# Minibinder design against a Flavobacteriaceae lysozyme

The starting design was a 69-residue minibinder that met its target, a lysozyme from Flavobacteriaceae, with two helices, two strands and their connecting loops. In this document, all structures and binding effects were inferred by computation, not observed.

Target sequence: MYQHLVFGQNVARVAPKTLKTSAKGIAFIKEWEGFVENAYNDALGYCTIGYGHLIAKNKCEDITLPSEFKGGISKVKADALFLKRLPNFEKAVQRDITVPLYQYEFDALVSLLFNTGSNFLNVGGAGKGETKIKKYINAGHYAKGADEMRDVTNGGLEGLVKRRLSEIKLFKTNVYDASH

Starting binder: QPLSPEERELRRMRRRMRRLYHEARERGEFPDDEDNEYEIHRFFRRELGPEYTKYFAFLPGGRLRFRPV

Co-folded model of the target and the binder:
């Protein structure tokens, strides 16, 4: 009985502007993004490496690959590049969520926006307008808002379904499970 | 060595998709200045239909790349 009270009572929701992504949140997002050691051409023909770091908007074979990426990027360098991008998504959550959050709720939303774009909560992809995710969370309906992530799967693409369910689980239960 | 029909289709699709994507960005069809994985998936499904995944390989975390030739 007392264990469920302890889980809620020792950690308070706080203003999102006071939060940054936790170490567990960073590991969770990196696991979903995936590490690629050697430069590759993404679906747009853009030379890419690491945790989705954009080297150039050209094919890898059409550029002189920077020396730091020749022979593969280290995890340390890939981590540094990932951390440089992270604030864009942290600021987006801080801007768009006007109610207090737990650390793990903040981390889940950063993970979502890292995949969907920093303006996603306002436009629902391609200008569809404010998401129900944002609307319900800002109305204090946290669980209902989290459940709306289920629809952000591009017609049920398996990888996105798994990621959304993992992010919902994190938001609702403080469980950082990015296994897949 | 001549390209297989699949390899020719993949190369044609690469050129078409890059052109269509850049045109859509120029028209302001994307909410962010940065490319993001969800919007790329959404764009490709819209342009190629639900079977769009047959033209791509998936990397860890569901990231898309053109299928190798």
């Amino acid at each position: 009985m007392y264990q469920h009270l302890v889980f809620g009572q020792n950690v308070a929701r706080v203003a999102p502007k006071t939060l940054k992504t936790s170490a567990k949140g960073i590991a969770f997002i990196k696991e979903w993004e995936g590490f690629v050691e050697n430069a590759y051409n993404d679906a747009l023909g853009y030379c890419t490496i690491g945790y989705g770091h954009l080297i150039a908007k050209n094919k890898c074979e059409d550029i002189t690959l920077p020396s730091e990426f020749k022979g593969g990027i280290s995890k340390v360098k890939a981590d540094a590049l990932f951390l440089k991008r992270l604030p864009n998504f942290e600021k987006a959550v801080q801007r768009d969520i006007t109610v207090p959050l737990y650390q793990y709720e903040f981390d889940a939303l950063v993970s979502l926006l890292f995949n969907t774009g920093s303006n996603f909560l306002n436009v629902g992809g391609a200008g569809k307008g404010e998401t129900k995710i944002k609307k319900y969370i800002n109305a204090g309906h946290y669980a209902k808002g989290a459940d709306e992530m289920r629809d952000v799967t591009n017609g049920g693409l398996e990888g996105l379904v798994k990621r959304r369910l993992s992010e919902i689980k994190l938001f609702k239960t403080n469980v950082y499970d990015a296994s897949h | 060595q001549p390209l297989s029909p699949e390899e020719r289709e993949l190369r044609r699709m690469r050129r078409r998709m890059r052109r269509l994507y850049h045109e859509a960005r120029e028209r302001g069809e994307f909410p962010d200045d940065e490319d993001n994985e969800y919007e790329i998936h959404r764009f490709f499904r819209r342009e190629l239909g639900p079977e769009y995944t047959k033209y791509f390989a998936f990397l860890p975390g569901g990231r898309l790349r053109f299928r190798p030739v």

The binder's first helix lay against target residues 44–46, and its strands reached target Tyr40 and Ala43. In its second helix, Tyr38 sat among target Asn115, Thr116, Phe120, Val152 and Leu160. Each trial was compared with the reference, the best design up to that point. Residues belong to the binder unless labelled as target.

Trial 1. Asp32Asn, Arg46Glu and Phe66Gln were made together. Asp32 had hydrogen-bonded to target Ser118 and Asn119, Arg46 had no steady partner, and Phe66 had rested on target residues 43–45. Predicted affinity was lower, and the starting design remained the reference. Asn32 kept only the bonds to target backbone, while Glu46 and Gln66 found no lasting contact. Losses at either 32 or 66 could have been responsible.

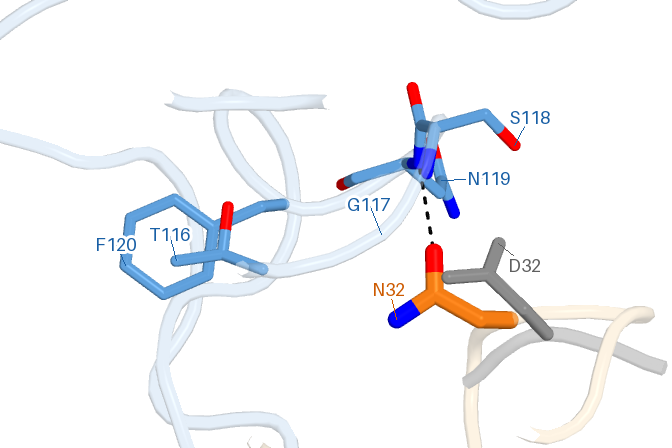
Asp32Asn near target Ser118 and Asn119, with the old side chain gray, the new one orange and target residues blue. Dashes in these pictures mark polar contacts in a single prediction; a bond that most other predictions lack is treated as absent in the text.

Trial 2. Glu34Gln, Asp35Ile and Phe66Val changed three loop residues, which had respectively grazed target Asn88, leaned on target Leu44 and covered target residues 43–45. The combination was computed to be favorable and became the reference. Gln34 hydrogen-bonded to the backbone of target Gly52 and Leu54, and Val66 formed a backbone bond with target Asn41, whereas Ile35 hardly reached the target. The new bonds may have anchored the loops, though no change was isolated.

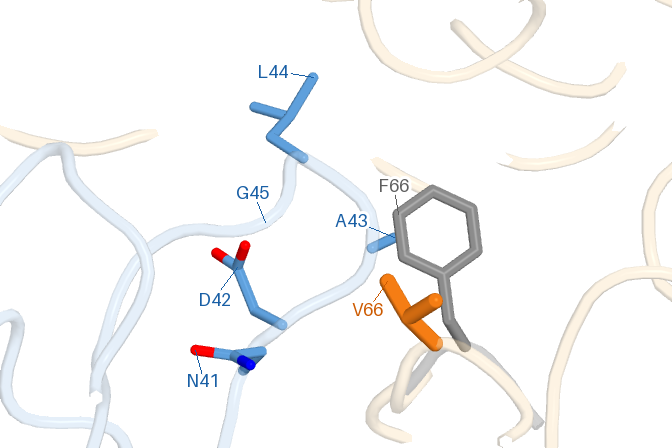
Phe66Val beside target residues Asn41 through Gly45.

Trial 3. Tyr52His replaced a loop residue that hydrogen-bonded to target Asn154. This was predicted to be strongly deleterious and was dropped. No reliable binding pose emerged; the shorter histidine perhaps could not reach where the tyrosine hydroxyl had.

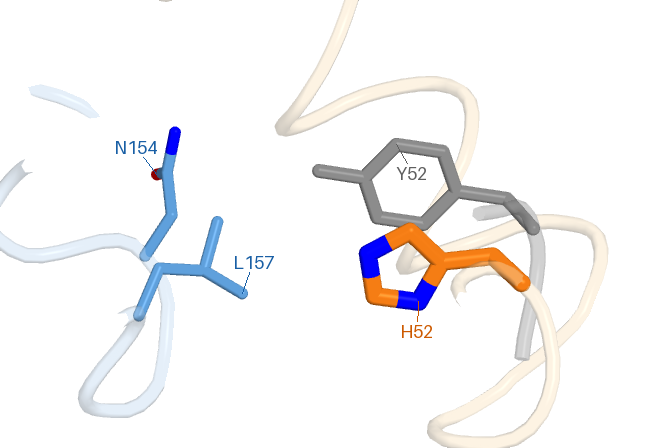
Tyr52His with target Asn154 and Leu157.

Trial 4. Asn36Asp altered a loop residue that touched target Phe89 and Gly117 and bonded to the backbone of target Phe114. The change was expected to hurt badly, so Asn36 stayed. The complex could not be modelled with confidence. Aspartate lacks asparagine's hydrogen-bond donor, and its charge probably suited nearby backbone carbonyls poorly.

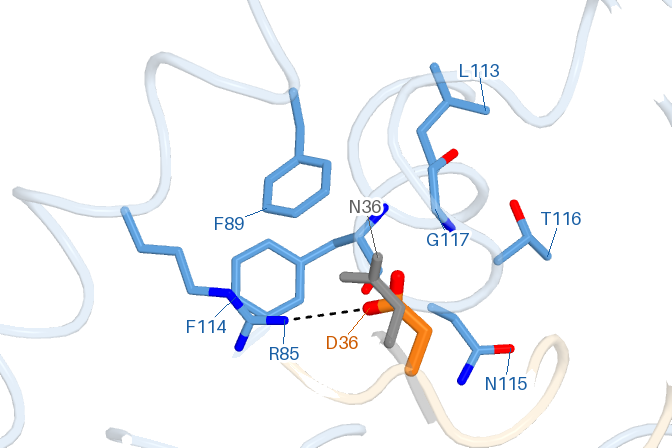
Asn36Asp among target Phe89, Phe114 and Gly117.

Trial 5. Met17Val in the first helix accompanied Tyr38Met and Glu39His in the second. Met17 had brushed target Leu44, Tyr38 had filled the pocket around target Val152 and Leu160, and Glu39 had touched target Thr116. Predicted affinity was much lower, and the reference stood. Met38 stayed in the pocket but lost its packing against target Asn115, Phe120 and Gly125; His39 disengaged and Val17 remained peripheral. A flexible chain may have filled the pocket less well than a ring.

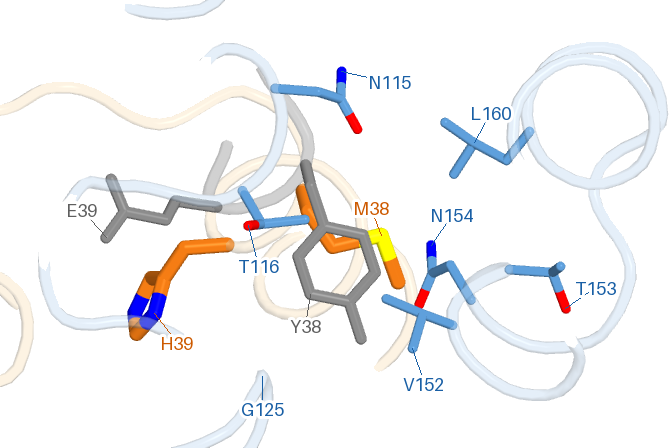
Tyr38Met and Glu39His near target Thr116, Val152 and Leu160.

Trial 6. Arg14His, Tyr38Lys and Glu39Lys replaced an arginine near target Lys59, the pocket tyrosine and the glutamate against target Thr116. The set was computed to be highly unfavorable and was discarded. Its placement on the target was uncertain. Burying lysine in a largely nonpolar pocket was a plausible cause, although the other changes could have contributed.

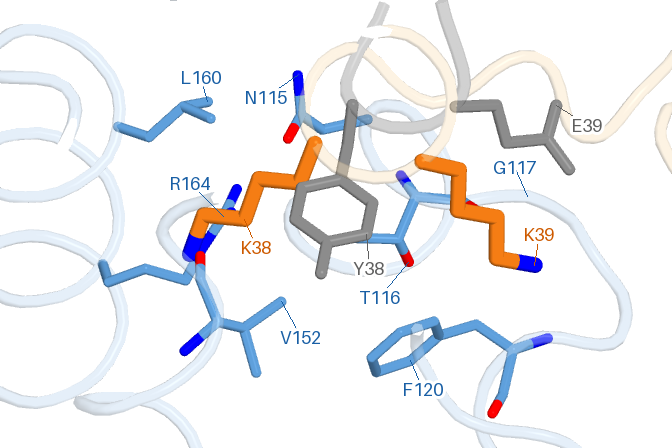
Tyr38Lys and Glu39Lys laid onto the reference pose, near target Thr116, Phe120, Leu160 and Arg164.

Trial 7. Gln34Glu and Val66Phe restored two starting residues, at positions that had bonded to the backbone of target Gly52 and Leu54 and of target Asn41, respectively. The pair was predicted to be strongly deleterious and was not kept. Glu34 shifted to target Ser118, and Phe66 touched target Ala43 without the backbone bond. This supported the idea that one or both anchors mattered.

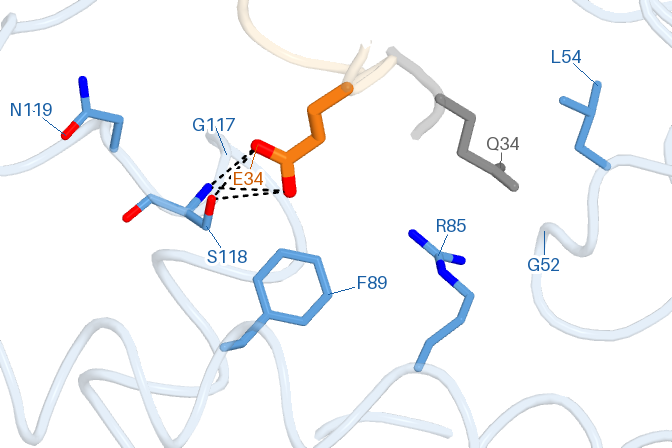
Gln34Glu with target Gly52, Leu54, Arg85 and Ser118.

Trial 8. Tyr21Phe, Glu39Asp and Tyr52Asp changed residues contacting target Leu44 and Tyr46, target Thr116 and target Asn154, respectively. Together they were expected to hurt severely, leaving the reference unchanged. No dependable pose was found. Losing Tyr52 might have sufficed, given trial 3, so the two conservative changes could not be judged.

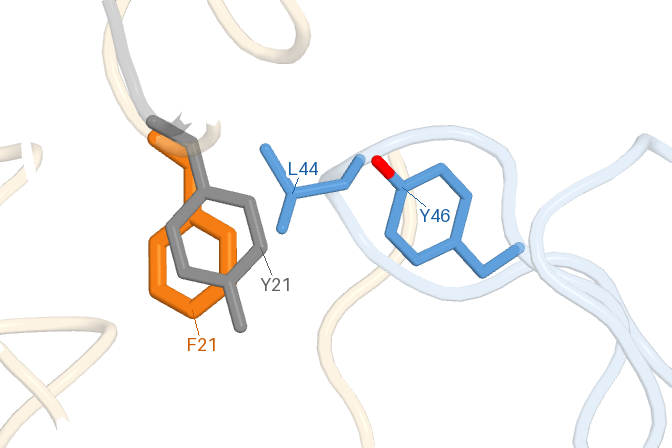
Tyr21Phe laid onto the reference pose, beside target Leu44 and Tyr46.

Trial 9. Gln34Met replaced the amide that bonded to the backbone of target Gly52 and Leu54. Predicted affinity was far lower, and glutamine was retained. Met34 only skimmed target Asn88 and Phe89. Since methionine is similar in length, the position probably needed glutamine's hydrogen bonding.

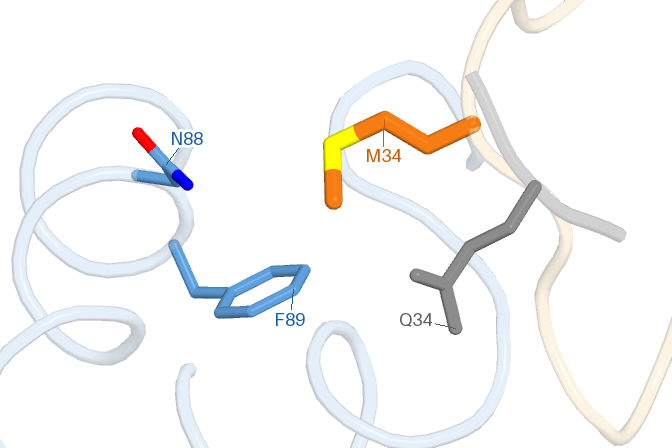
Gln34Met near target Asn88 and Phe89, with the old binder laid onto the new pose.

Trial 10. Tyr52Ile was combined with two strand changes, Phe58Met and Leu64Ile. Tyr52 had bonded to target Asn154, Phe58 had grazed target Leu157, and Leu64 had made side-chain and backbone contact with target Ala43. The result was computed to be very unfavorable and was set aside. Without a trustworthy pose the cause was unclear, though Tyr52 was again missing.

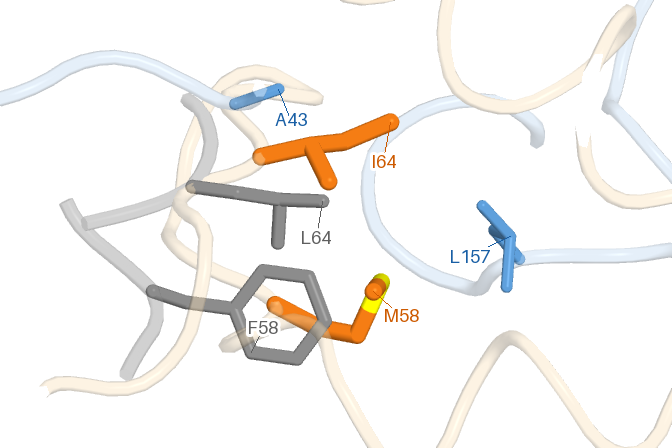
Leu64Ile and Phe58Met with target Ala43 and Leu157.

Trial 11. Asn36Asp came with Arg42Ser and Phe44Leu in the second helix. Asn36 had bonded to target Phe114, Arg42 to the backbone of target Gly125, and Phe44 had rested on target Ala43 and Leu44. These changes were expected to hurt greatly and were not adopted. The pose was again unresolved, which Asp36 alone could have explained.

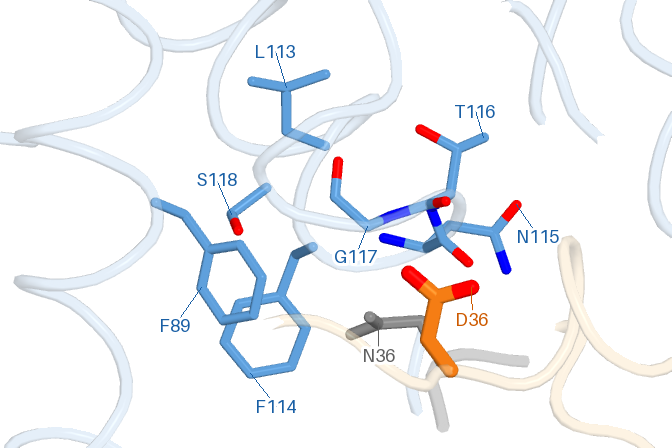
Asn36Asp beside target Phe89 and residues Leu113 through Ser118.

Trial 12. Phe44Ser took away the ring lying on target Ala43 and Leu44. Predicted affinity was lower, so Phe44 stayed. Serine made no persistent contact and was presumably too small and polar to cover this hydrophobic patch.

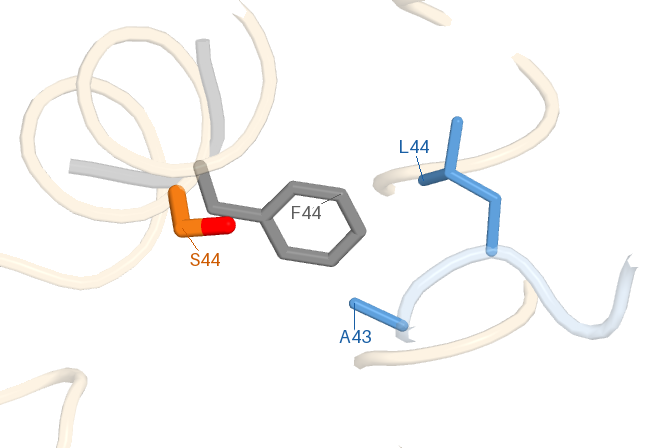
Phe44Ser next to target Ala43 and Leu44.

Trial 13. Asn36Ser shortened the residue touching target Phe89, Phe114 and Gly117. The change was predicted to be beneficial, giving a new reference. Ser36 gave up those contacts and hydrogen-bonded to the backbone of target Asn115. Like asparagine and unlike aspartate, serine is a neutral donor, and its smaller size may have fitted better.

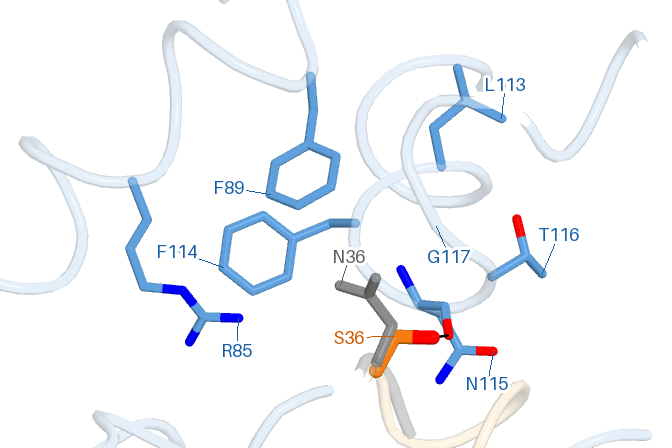
Asn36Ser with target Phe89, Phe114, Asn115 and Gly117.

Trial 14. Arg46Glu and Thr53Arg changed a helix residue and a loop residue, neither in steady contact with the target. Predicted affinity was much lower, and both were dropped. Glu46 only just reached target Lys128, and Arg53 lay against target Leu157. These contacts did not explain the result, though elsewhere Glu37 lost a hydrogen bond to target Asn115.

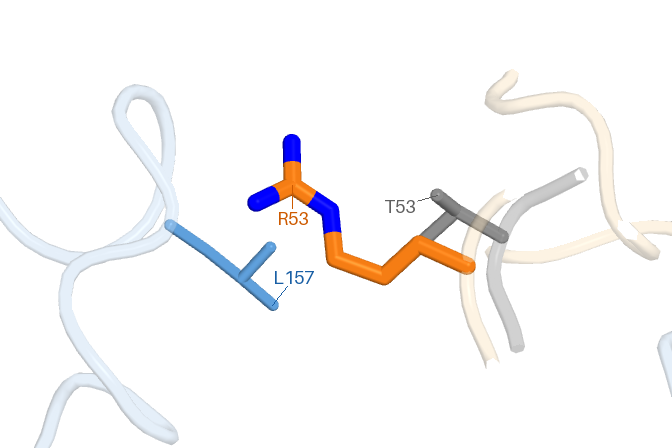
Thr53Arg beside target Leu157.

Trial 15. Arg25His, Arg45Gln and Leu64Phe were tried together. Arg25 had sat near the like-charged target Lys57, Arg45 against target Asn154, and Leu64 against target Ala43. The trio was computed to be strongly unfavorable, and the reference held. His25 made no steady contact, and Phe64 still touched target Ala43. Gln45 and Tyr38 gained bonds to target Asn154 while His41 lost one, leaving no clear explanation.

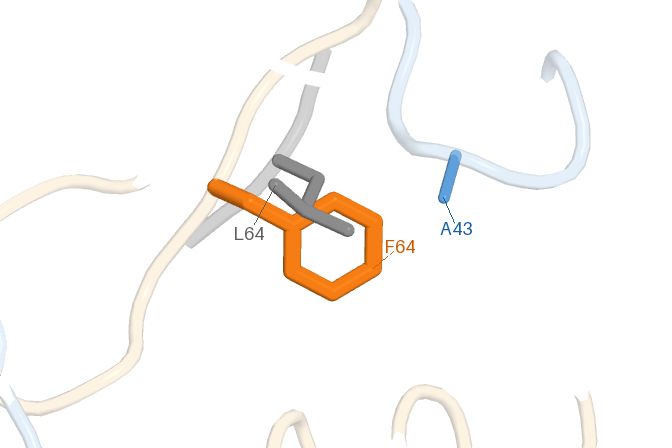
Leu64Phe beside target Ala43.

Trial 16. Arg14Gln and Met17Phe changed two residues near target Leu44, and His41Gln replaced a second-helix residue lying on target Asn154 and Leu157. This was expected to hurt and was not carried forward. Gln14 and Phe17 stayed clear of the target, while Gln41 bonded to target Asn154 without histidine's packing. Reduced surface contact was a possible reason.

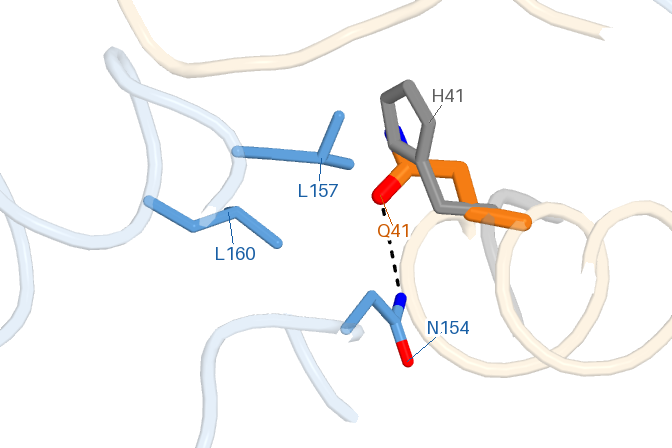
His41Gln with target Asn154, Leu157 and Leu160.

Trial 17. Tyr38Phe removed the pocket residue's hydroxyl, and Val66Gln changed the residue whose backbone bonded to target Asn41. Predicted affinity was higher, and this design became the reference. Phe38 kept its pocket contacts except target Phe120, suggesting that the hydroxyl was dispensable. Gln66 kept the backbone bond and added one to target Ala43. Either change could have helped; Gln66 had made no steady contact in trial 1, so its role apparently depended on context.

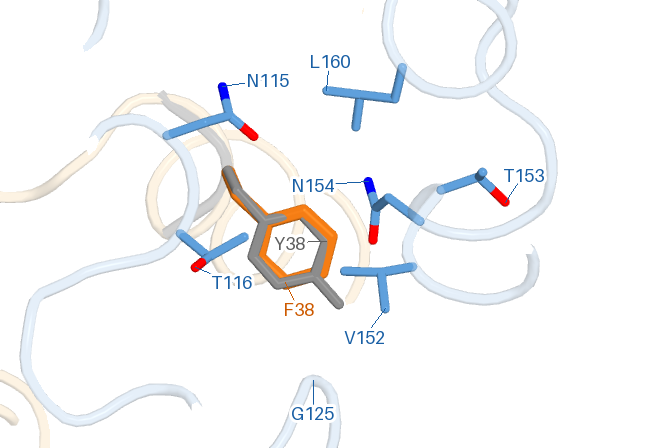
Tyr38Phe among target Asn115, Thr116, Val152, Asn154 and Leu160.

The best design was that of trial 17, which carried Glu34Gln, Asp35Ile, Asn36Ser, Tyr38Phe and Phe66Gln. Its interface was modelled with confidence, and its predicted affinity was far higher than that of the starting design.

Final binder: QPLSPEERELRRMRRRMRRLYHEARERGEFPDDQISEFEIHRFFRRELGPEYTKYFAFLPGGRLRQRPV

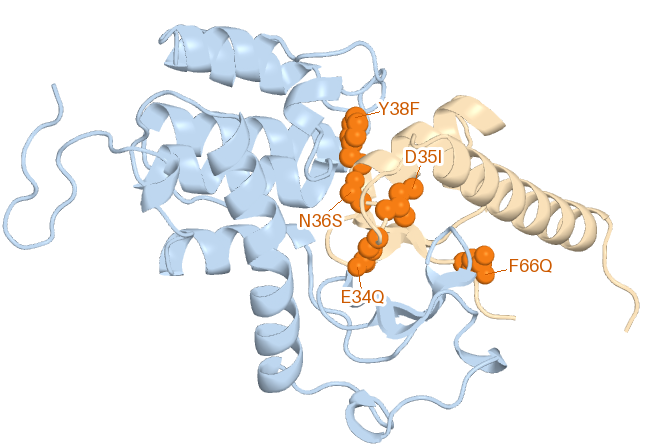
The final complex, with the target pale blue, the binder pale orange and side chains that differ from the start as orange spheres.

For this target, the predictions favored neutral hydrogen-bond donors facing exposed target backbone: glutamine at binder position 34, toward target Gly52, and serine at 36, toward target Asn115. They also favored Phe44 over target Ala43 and Leu44, and Tyr52 reaching target Asn154. Evidence from combined changes pointed to an aromatic ring at 38, in the pocket by target Val152 and Leu160, along with histidine at 41 and a residue at 66 that preserved the backbone bond to target Asn41. The clearest changes to avoid were methionine at 34, aspartate at 36, serine at 44 and histidine at 52. Glutamate at 34 and methionine or lysine at 38 were also disfavored, but were only tried alongside other changes.